The target was an NADP-dependent oxidoreductase domain-containing protein from Lipomycetaceae.

Target sequence: MPVDLILGTNNVGPHGKIKTTADLSAILDLYHSLGNKYLDTAYLYPAGYPGESETFLGDLEVTQDGKFVLDTKVRSFEDGAHAADQIYKSVDEQLKRLKVDKVRTLYLHAPDRTVSFEESHKAMNDLYKQGKFERFGISNYQPDEILGFVERAKKYGWVAPCAYEGLYNIFSRRAETELLPIFRKHNIDFYAYSPLASGFFSNIKRNEPPPAGGHFDPTTFNGQFNQGWFFKDALFTAVEELKTVGEKYGISNNAIALRWLRHHSQLSNGDAILVGYSNLGQLKQNLEHLDQGPLPEEIVEVIDKIWDAIEADAPKAAL

Starting minibinder sequence: SKVERVLAKIRRVAEVMGMSEETLEQMIRNFMKKKRPGETTFQTLQRMLVQMVALYFSAEVKE

Computed backbone of the complex, before any changes:
């Protein structure tokens, strides 16, 4: 069974990488031409300029005639953002920006631990009963917090979480042991984000300056952040080992990362890969890689050996 | 205080992703140099937190 695709929009808006609705339209046309329909956005996208991504999607009327299906996430990461009145305000604003009456999945984007999760869950349930969304999603929650949402749904007859967005790629596999067992037991779909690790797999070398203007350019906040995340000896060694085995088969590191997620990871039917891009050509390349089928067994074995070596340096599975 | 709470959240994100404390402190210093006119220390750090979480928890698209 194929693992589904969901298109990310975190780079969409005048302050993102996809700066005009014309550029976004070209991205969407390519994505749709290959039979895809699911889009992922959020109140906060793009970073530092909330609402721009949702506005572009609304301006293009992306859900017209059922062409695309929207997932979005409520305002989060501020104390009090998940208070009931703030959730209602966020959703009202977001549905207006998106120019829709309802979305498919509505997420709590990350925990707000200054508000009881019972209050926040009840607010999501109220919106569900009002028909504002079809599926309750959560993201970046700890295992016991995920179970809390499951328990409250059962106890009170509230909408249960059925989707979780989380970090999962060849260098970040903690979700396999820490999260996936919960998801399988409680019918939660897992949507893997950051499949290409911000470009670390292919364009970054231990002893060379990163590309100017790229995601690792240390003159920018984003480049400093990504270097802090990825610039570790064990990860550079892992990228080199991956390149070596890939060259034996003529398969690039990005193709390896995407094909592993689709064919060799613990993602299963109902799960999905969040597909990203910085431009149309990159999206085309990523979609082509995703269509290329299973990897040679030797490459899969190297990926598992790499995970054993880098696990101590890998990010945690949740906040 | 509000400043202490937002700093704790910034440190938690950095911890989750495995960033060293030294790197994080340098990034905070650099970001504070780009404080917008009229922003308080809290508002600047809150903006930094939002940018970090959007990069970390998004459908990352890279070259």
């Amino acid at each position: 069974m194929p693992v589904d695709l969901i298109l990310g929009t975190n780079n969409v808006g005048p302050h993102g990488k996809i700066k005009t609705t014309a550029d976004l339209s070209a991205i969407l046309d390519l994505y749709h031409s290959l039979g895809n329909k699911y889009l992922d956005t959020a109140y906060l996208y793009p970073a530092g300029y909330p609402g721009e991504s949702e506005t572009f999607l609304g301006d293009l009327e992306v859900t017209q005639d059922g062409k695309f299906v929207l997932d979005t996430k409520v305002r989060s990461f501020e104390d009090g953002a998940h208070a009931a009145d703030q959730i209602y305000k966020s959703v009202d604003e977001q549905l207006k920006r998106l120019k829709v009456d309802k979305v498919r999945t509505l997420y709590l984007h990350a925990p707000d631990r200054t508000v009881s999760f019972e209050e926040s869950h009840k607010a999501m349930n109220d919106l569900y009963k009002q028909g504002k969304f079809e599926r309750f999603g959560i993201s970046n929650y700890q295992p016991d917090e995920i179970l809390g949402f499951v328990e409250r749904a059962k106890k009170y007859g509230w909408v249960a979480p059925c989707a979780y967005e989380g970090l999962y790629n060849i260098f970040s596999r903690r979700a396999e042991t820490e999260l996936l067992p919960i998801f399988r037991k409680h019918n939660i779909d897992f949507y893997a984000y950051s499949p290409l690790a911000s470009g670390f797999f292919s364009n970054i070398k231990r002893n060379e300056p990163p590309p100017a203007g790229g995601h690792f350019d240390p003159t920018t906040f984003n480049g400093q952040f990504n270097q802090g995340w990825f610039f570790k000896d064990a990860l550079f060694t892992a990228v080199e080992e991956l390149k070596t085995v890939g060259e034996k088969y003529g398969i690039s590191n990005n193709a390896i990362a995407l094909r592993w997620l689709r064919h060799h990871s613990q993602l299963s039917n109902g799960d999905a890969i969040l597909v990203g891009y910085s431009n149309l050509g990159q999206l085309k390349q990523n979609l082509e890689h995703l269509d290329q089928g299973p990897l040679p067994e030797e490459i899969v074995e190297v990926i598992d050996k790499i995970w054993d070596a880098i696990e101590a340096d890998a990010p945690k599975a949740a906040l | 205080s509000k400043v202490e709470r937002v700093l704790a959240k910034i440190r938690r994100v950095a911890e989750v992703m495995g960033m060293s404390e030294e790197t994080l402190e340098q990034m905070i210093r650099n970001f504070m140099k780009k404080k917008r006119p009229g922003e308080t220390t809290f508002q600047t750090l809150q903006r930094m937190l939002v940018q970090m979480v959007a990069l970390y928890f998004s459908a990352e698209v890279k070259e």

All complexes here were modeled, and every binding outcome is a prediction from those models rather than a measurement.

Trial 1 changed Glu60 to Asp in the starting binder, the first template, and computed binding held steady. In this loop position, glutamate had only grazed the target's Ser198 and Gly276, and aspartate was just as loosely placed near Asn10, Ser194 and Ser198. Binder Val61 lost a backbone hydrogen bond to target His215 at no evident cost. The template kept Glu60.

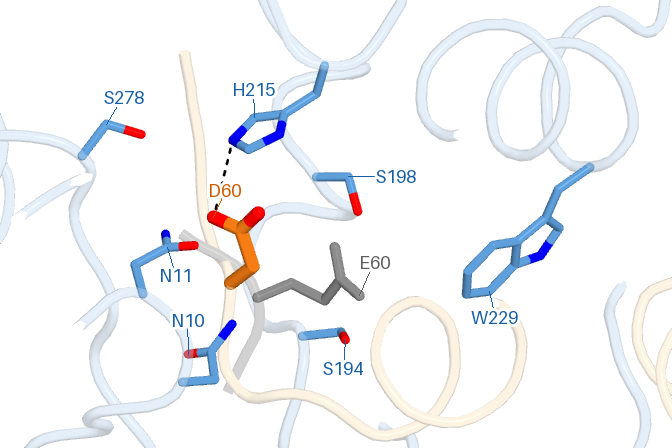
Glu60 to Asp near target Asn10, Ser194, Ser198 and His215, with the old side chain in gray, the new one in orange and target residues in blue. The close-ups each come from a single predicted structure, whose polar contacts are dashed; a bond that most other predictions lack is treated as absent in the text.

Trial 2, Phe57 to His in helix 3, left predicted binding about the same. Phenylalanine had rested against the target's Phe77, Asn140, Tyr193 and Leu319. Histidine stayed against Tyr193 and hydrogen-bonded to it and to Asn140, so polar contacts may have offset the lost nonpolar ones. The mutation was not kept.

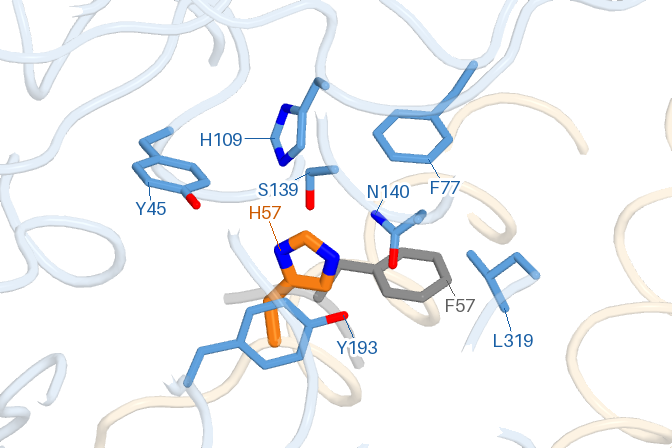
Phe57 to His among target Phe77, Asn140, Tyr193 and Leu319.

In trial 3, Met19 to Ile was predicted to boost binding. Both side chains, in the loop after helix 1, lay against target Phe225 and Gly228. Elsewhere, binder Met17 gained contact with target Pro315, while binder Tyr56 traded target Phe225, Trp229 and Pro315 for Leu319. The stiffer, branched isoleucine may have steadied the loop while keeping it hydrophobic, though the contacts alone did not explain the gain. This design became the template.

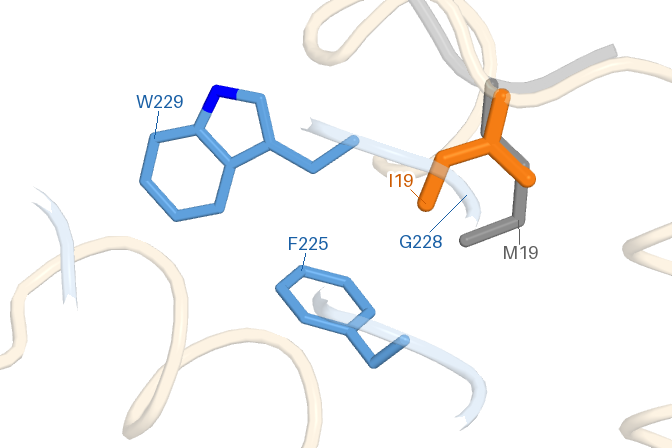
Met19 to Ile beside target Phe225, Gly228 and Trp229.

Trial 4 mutated Gln51 to Phe in helix 3, and computed binding went up. Glutamine had touched target Phe221 and hydrogen-bonded to Asn222. Phenylalanine gave up that bond but spanned the target's Ala47, Gly48 and Phe221. A broad ring probably suited this largely nonpolar surface better than an amide did. Phe51 joined the template.

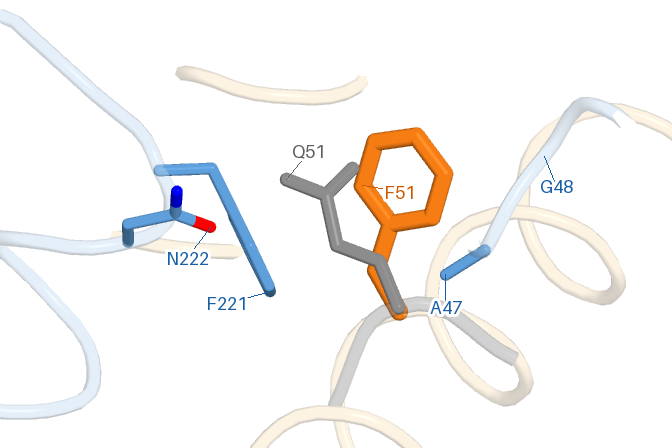
Gln51 to Phe with target Ala47, Gly48, Phe221 and Asn222.

Phe57 to Glu, in trial 5, made little difference to computed binding. The ring had contacted target Phe77, His109, Asn140 and Tyr193, whereas glutamate hydrogen-bonded to His109 and Asn140 and still leaned on Tyr193. This partly aromatic, partly polar pocket seemed to accept either chemistry. The template was unchanged.

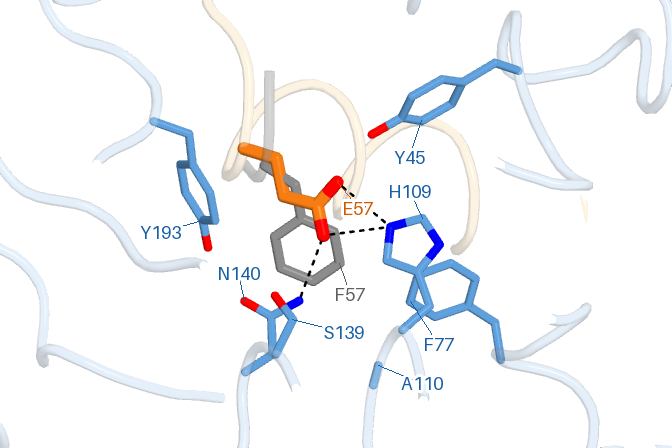
Phe57 to Glu among target Phe77, His109, Asn140 and Tyr193.

Trial 6 changed Met17 to Gln in helix 1, and computed binding went down sharply. Methionine had nestled against the target's Phe225, Trp229 and Pro315. Glutamine kept the aromatic contacts and added a hydrogen bond to Trp229, but lost Pro315. That bond probably could not repay the cost of moving an amide out of water into a hydrophobic patch. Met17 stayed.

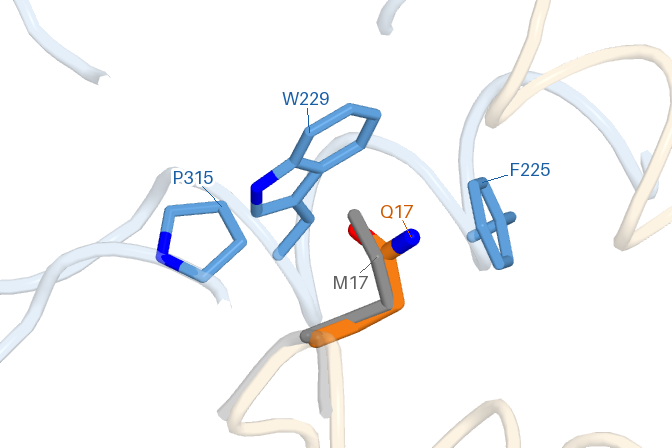
Met17 to Gln beside target Phe225, Trp229 and Pro315.

Trial 7 combined Lys9 to Ser with Leu49 to Ile, a pair predicted to diminish binding greatly. Lys9, in helix 1, had formed a salt bridge with target Asp79, while serine found no lasting partner. At position 49 in helix 3, leucine and isoleucine alike only brushed target Phe77. The lost charge pair was the likelier cause, but neither mutation was tested alone. Both were dropped.

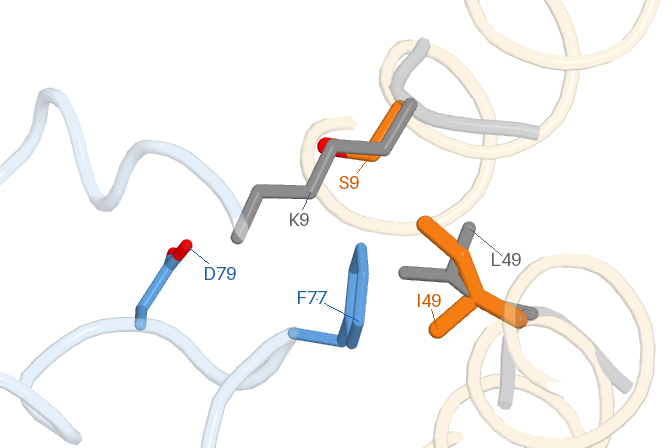
Lys9 to Ser and Leu49 to Ile with target Phe77 and Asp79.

With Val13 to Trp and Ile19 to Thr in trial 8, computed binding went far down. In helix 1, tryptophan pressed against target Leu319, which valine had scarcely reached. Thr19 hydrogen-bonded to the backbone of target Gly228 but lost isoleucine's contact with Phe225, and binder Met17 parted from target Pro315. Crowding by tryptophan, poorer hydrophobic cover by threonine, or both could have been responsible. The template retained Val13 and Ile19.

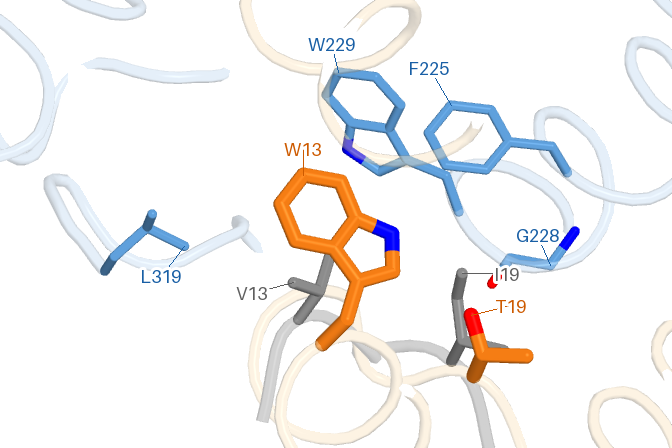
Val13 to Trp and Ile19 to Thr with target Phe225, Gly228, Trp229 and Leu319.

Trial 9 made Glu60 to Asp on the current template, and computed binding went down. Here glutamate had lain against target His215, and the shorter aspartate settled against Ser198 instead. Glutamate had lacked that contact in trial 1, which may explain why shortening it mattered only now. Glu60 was retained.

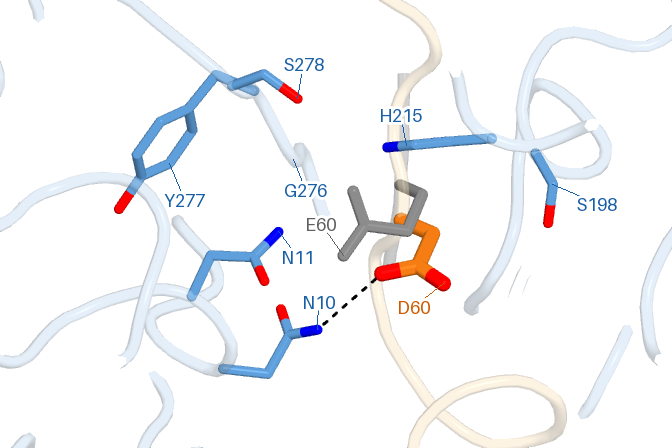
Glu60 to Asp near target Ser198, His215 and Ser278.

Trial 10 paired Arg5 to Met with Gly18 to Ile, and predicted binding was essentially unchanged. In helix 1, methionine gave up arginine's salt bridge to target Asp79. In the following loop, isoleucine preserved glycine's backbone hydrogen bond to target Lys232 and added packing against Lys232 and Asp313. A loss and a gain may have canceled, or both may have been minor. Neither mutation was carried forward.

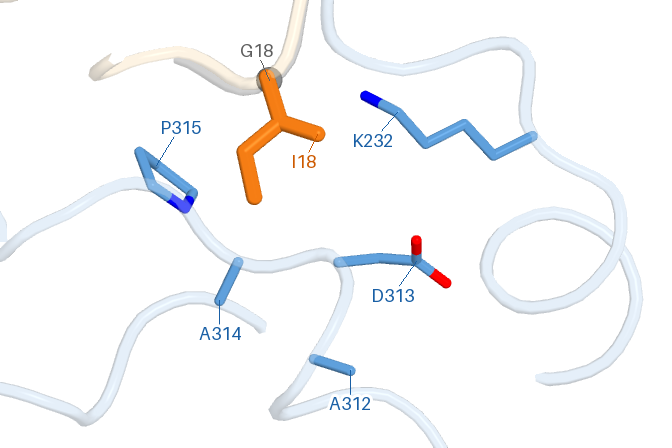
Gly18 to Ile beside target Lys232 and Asp313.

Tyr56 to Arg, the helix 3 mutation of trial 11, was predicted to boost binding. Tyrosine had contacted target Leu167 and Leu319 and hydrogen-bonded to the backbone of Lys316. Arginine preserved all of this, lay along target Tyr193, and added hydrogen bonds to Tyr193 and the backbone of Ala317. Its long stem apparently supplied the packing while its guanidinium group reached more acceptors than a hydroxyl could. Arg56 entered the template.

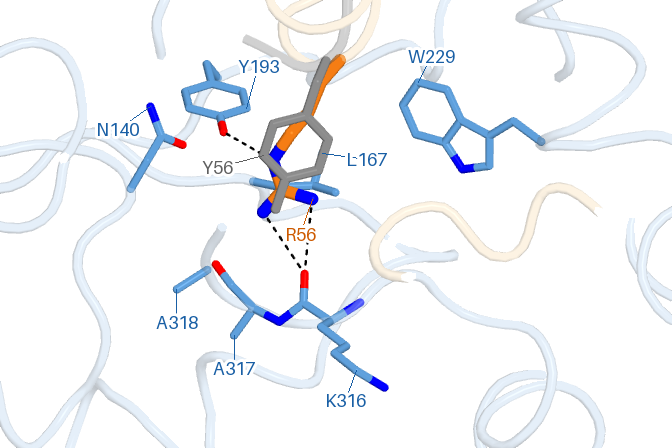
Tyr56 to Arg among target Leu167, Tyr193, Lys316 and Ala317.

Trial 12 placed Phe57 to Glu on this new template, and computed binding stayed level. The ring's contacts with target Asn10, Tyr45 and His109 gave way to hydrogen bonds with Tyr45 and His109, while contact with Tyr193 persisted. Again the exchange looked roughly even, and the template kept Phe57.

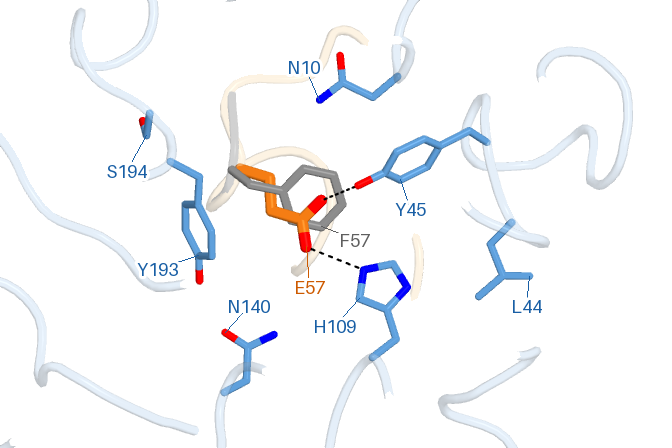
Phe57 to Glu among target Asn10, Tyr45, His109 and Tyr193.

When trial 13 joined Phe57 to Glu with Ser58 to Gly, computed binding went up. Glu57 hydrogen-bonded to target His109 and Asn140 and remained against Tyr193. Just past helix 3, glycine surrendered serine's hydrogen bonds to target Ser194 and Ser198 and made almost no contact itself. Since Glu57 alone had been neutral, the gain pointed to Gly58, at least alongside glutamate. Its own contacts offered no explanation, but its flexibility may have let the binder's tail settle more comfortably. Both mutations passed into the template.

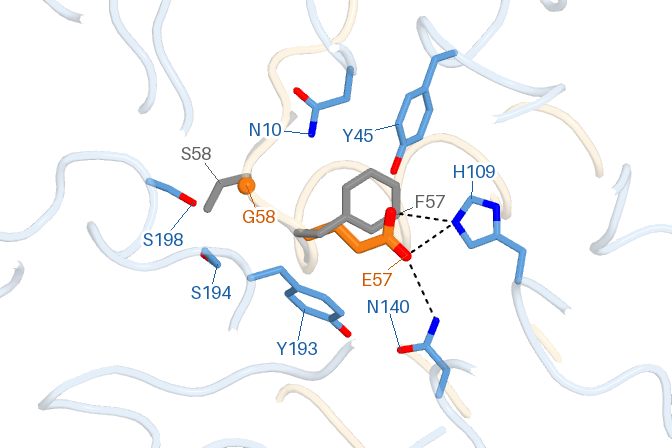
Phe57 to Glu and Ser58 to Gly with target His109, Asn140, Tyr193, Ser194 and Ser198.

Trial 14, Glu57 to Met with Gly58 to Thr, was predicted to diminish binding. Methionine touched target His109 and Tyr193 without glutamate's hydrogen bonds, and threonine gained a backbone hydrogen bond with target Ser194. Farther along, binder Ala59 left target Asn10, and binder Glu60 and Val61 lost backbone hydrogen bonds to target Asn11 and Asn222, respectively. A branched residue at 58 may have displaced the tail, though the effects of the two mutations could not be separated. Neither was kept.

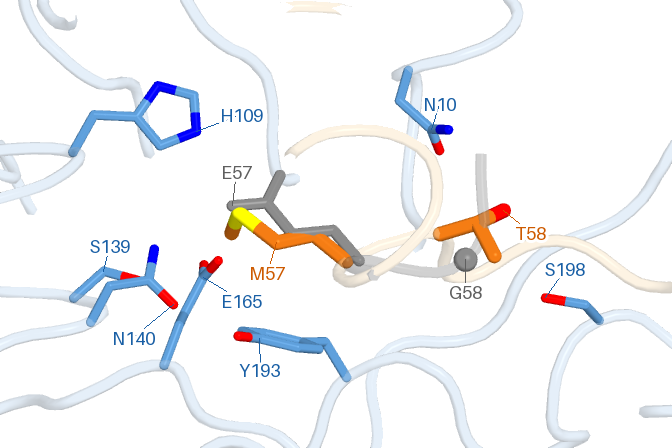
Glu57 to Met and Gly58 to Thr with target Asn10, His109, Asn140 and Tyr193.

Trial 15 introduced Leu49 to Phe and Val50 to Phe in helix 3, with no appreciable shift in computed binding. Phe49 lay against target Phe77, which leucine had only skimmed. Phe50 added target Leu44 to valine's contacts with Ala47 and Phe77. Meanwhile binder Gln46 lost its hydrogen bond to the backbone of target Phe77, perhaps offsetting the extra packing. The template stood.

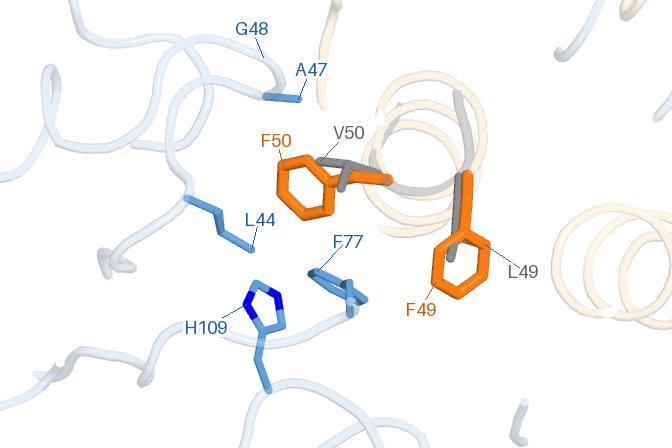
Leu49 to Phe and Val50 to Phe beside target Leu44, Ala47 and Phe77.

The best design was the template from trial 13, carrying Met19 to Ile, Gln51 to Phe, Tyr56 to Arg, Phe57 to Glu and Ser58 to Gly. Its predicted binding was far above that of the start, and its interface was modeled with confidence.

Final minibinder sequence: SKVERVLAKIRRVAEVMGISEETLEQMIRNFMKKKRPGETTFQTLQRMLVFMVALREGAEVKE

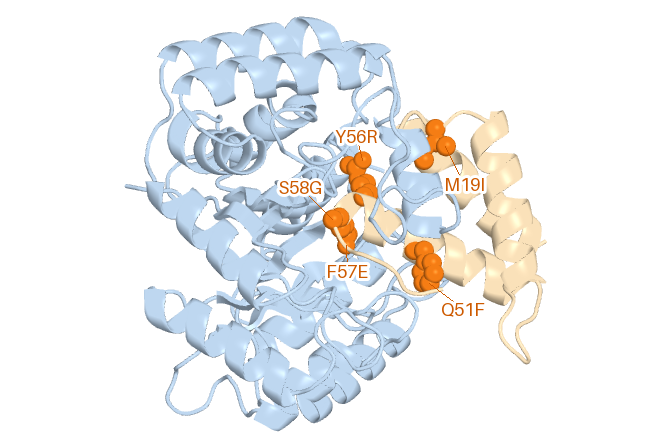
The whole final complex, with the target in pale blue, the binder in pale orange and side chains that differ from the start as orange spheres.

Overall, the predictions favored hydrophobic cover over the target's Phe221, Phe225 and Trp229. Binder Met17, Ile19 and an aromatic ring at 51 supplied it, alongside the untested Met27, Phe31, Met48, Met52 and Leu55. They also favored arginine at 56, a long hydrogen-bond donor able to reach target Tyr193 and the backbone of Lys316 and Ala317. Binder position 57 tolerated phenylalanine, histidine or glutamate, with the best result from glutamate followed by glycine at 58. At 60, the longer acid was preferred once it reached target His215, and in the final model it also paired with target Lys17.

The predictions argued against a polar amide at binder position 17 and against shortening Glu60. With less certainty, because these mutations came in pairs, they also disfavored removing Lys9 opposite target Asp79, combining a bulky residue at 13 with a polar one at 19, and replacing Glu57 and Gly58 with methionine and threonine. Extra aromatic bulk at 49 and 50 brought no predicted benefit.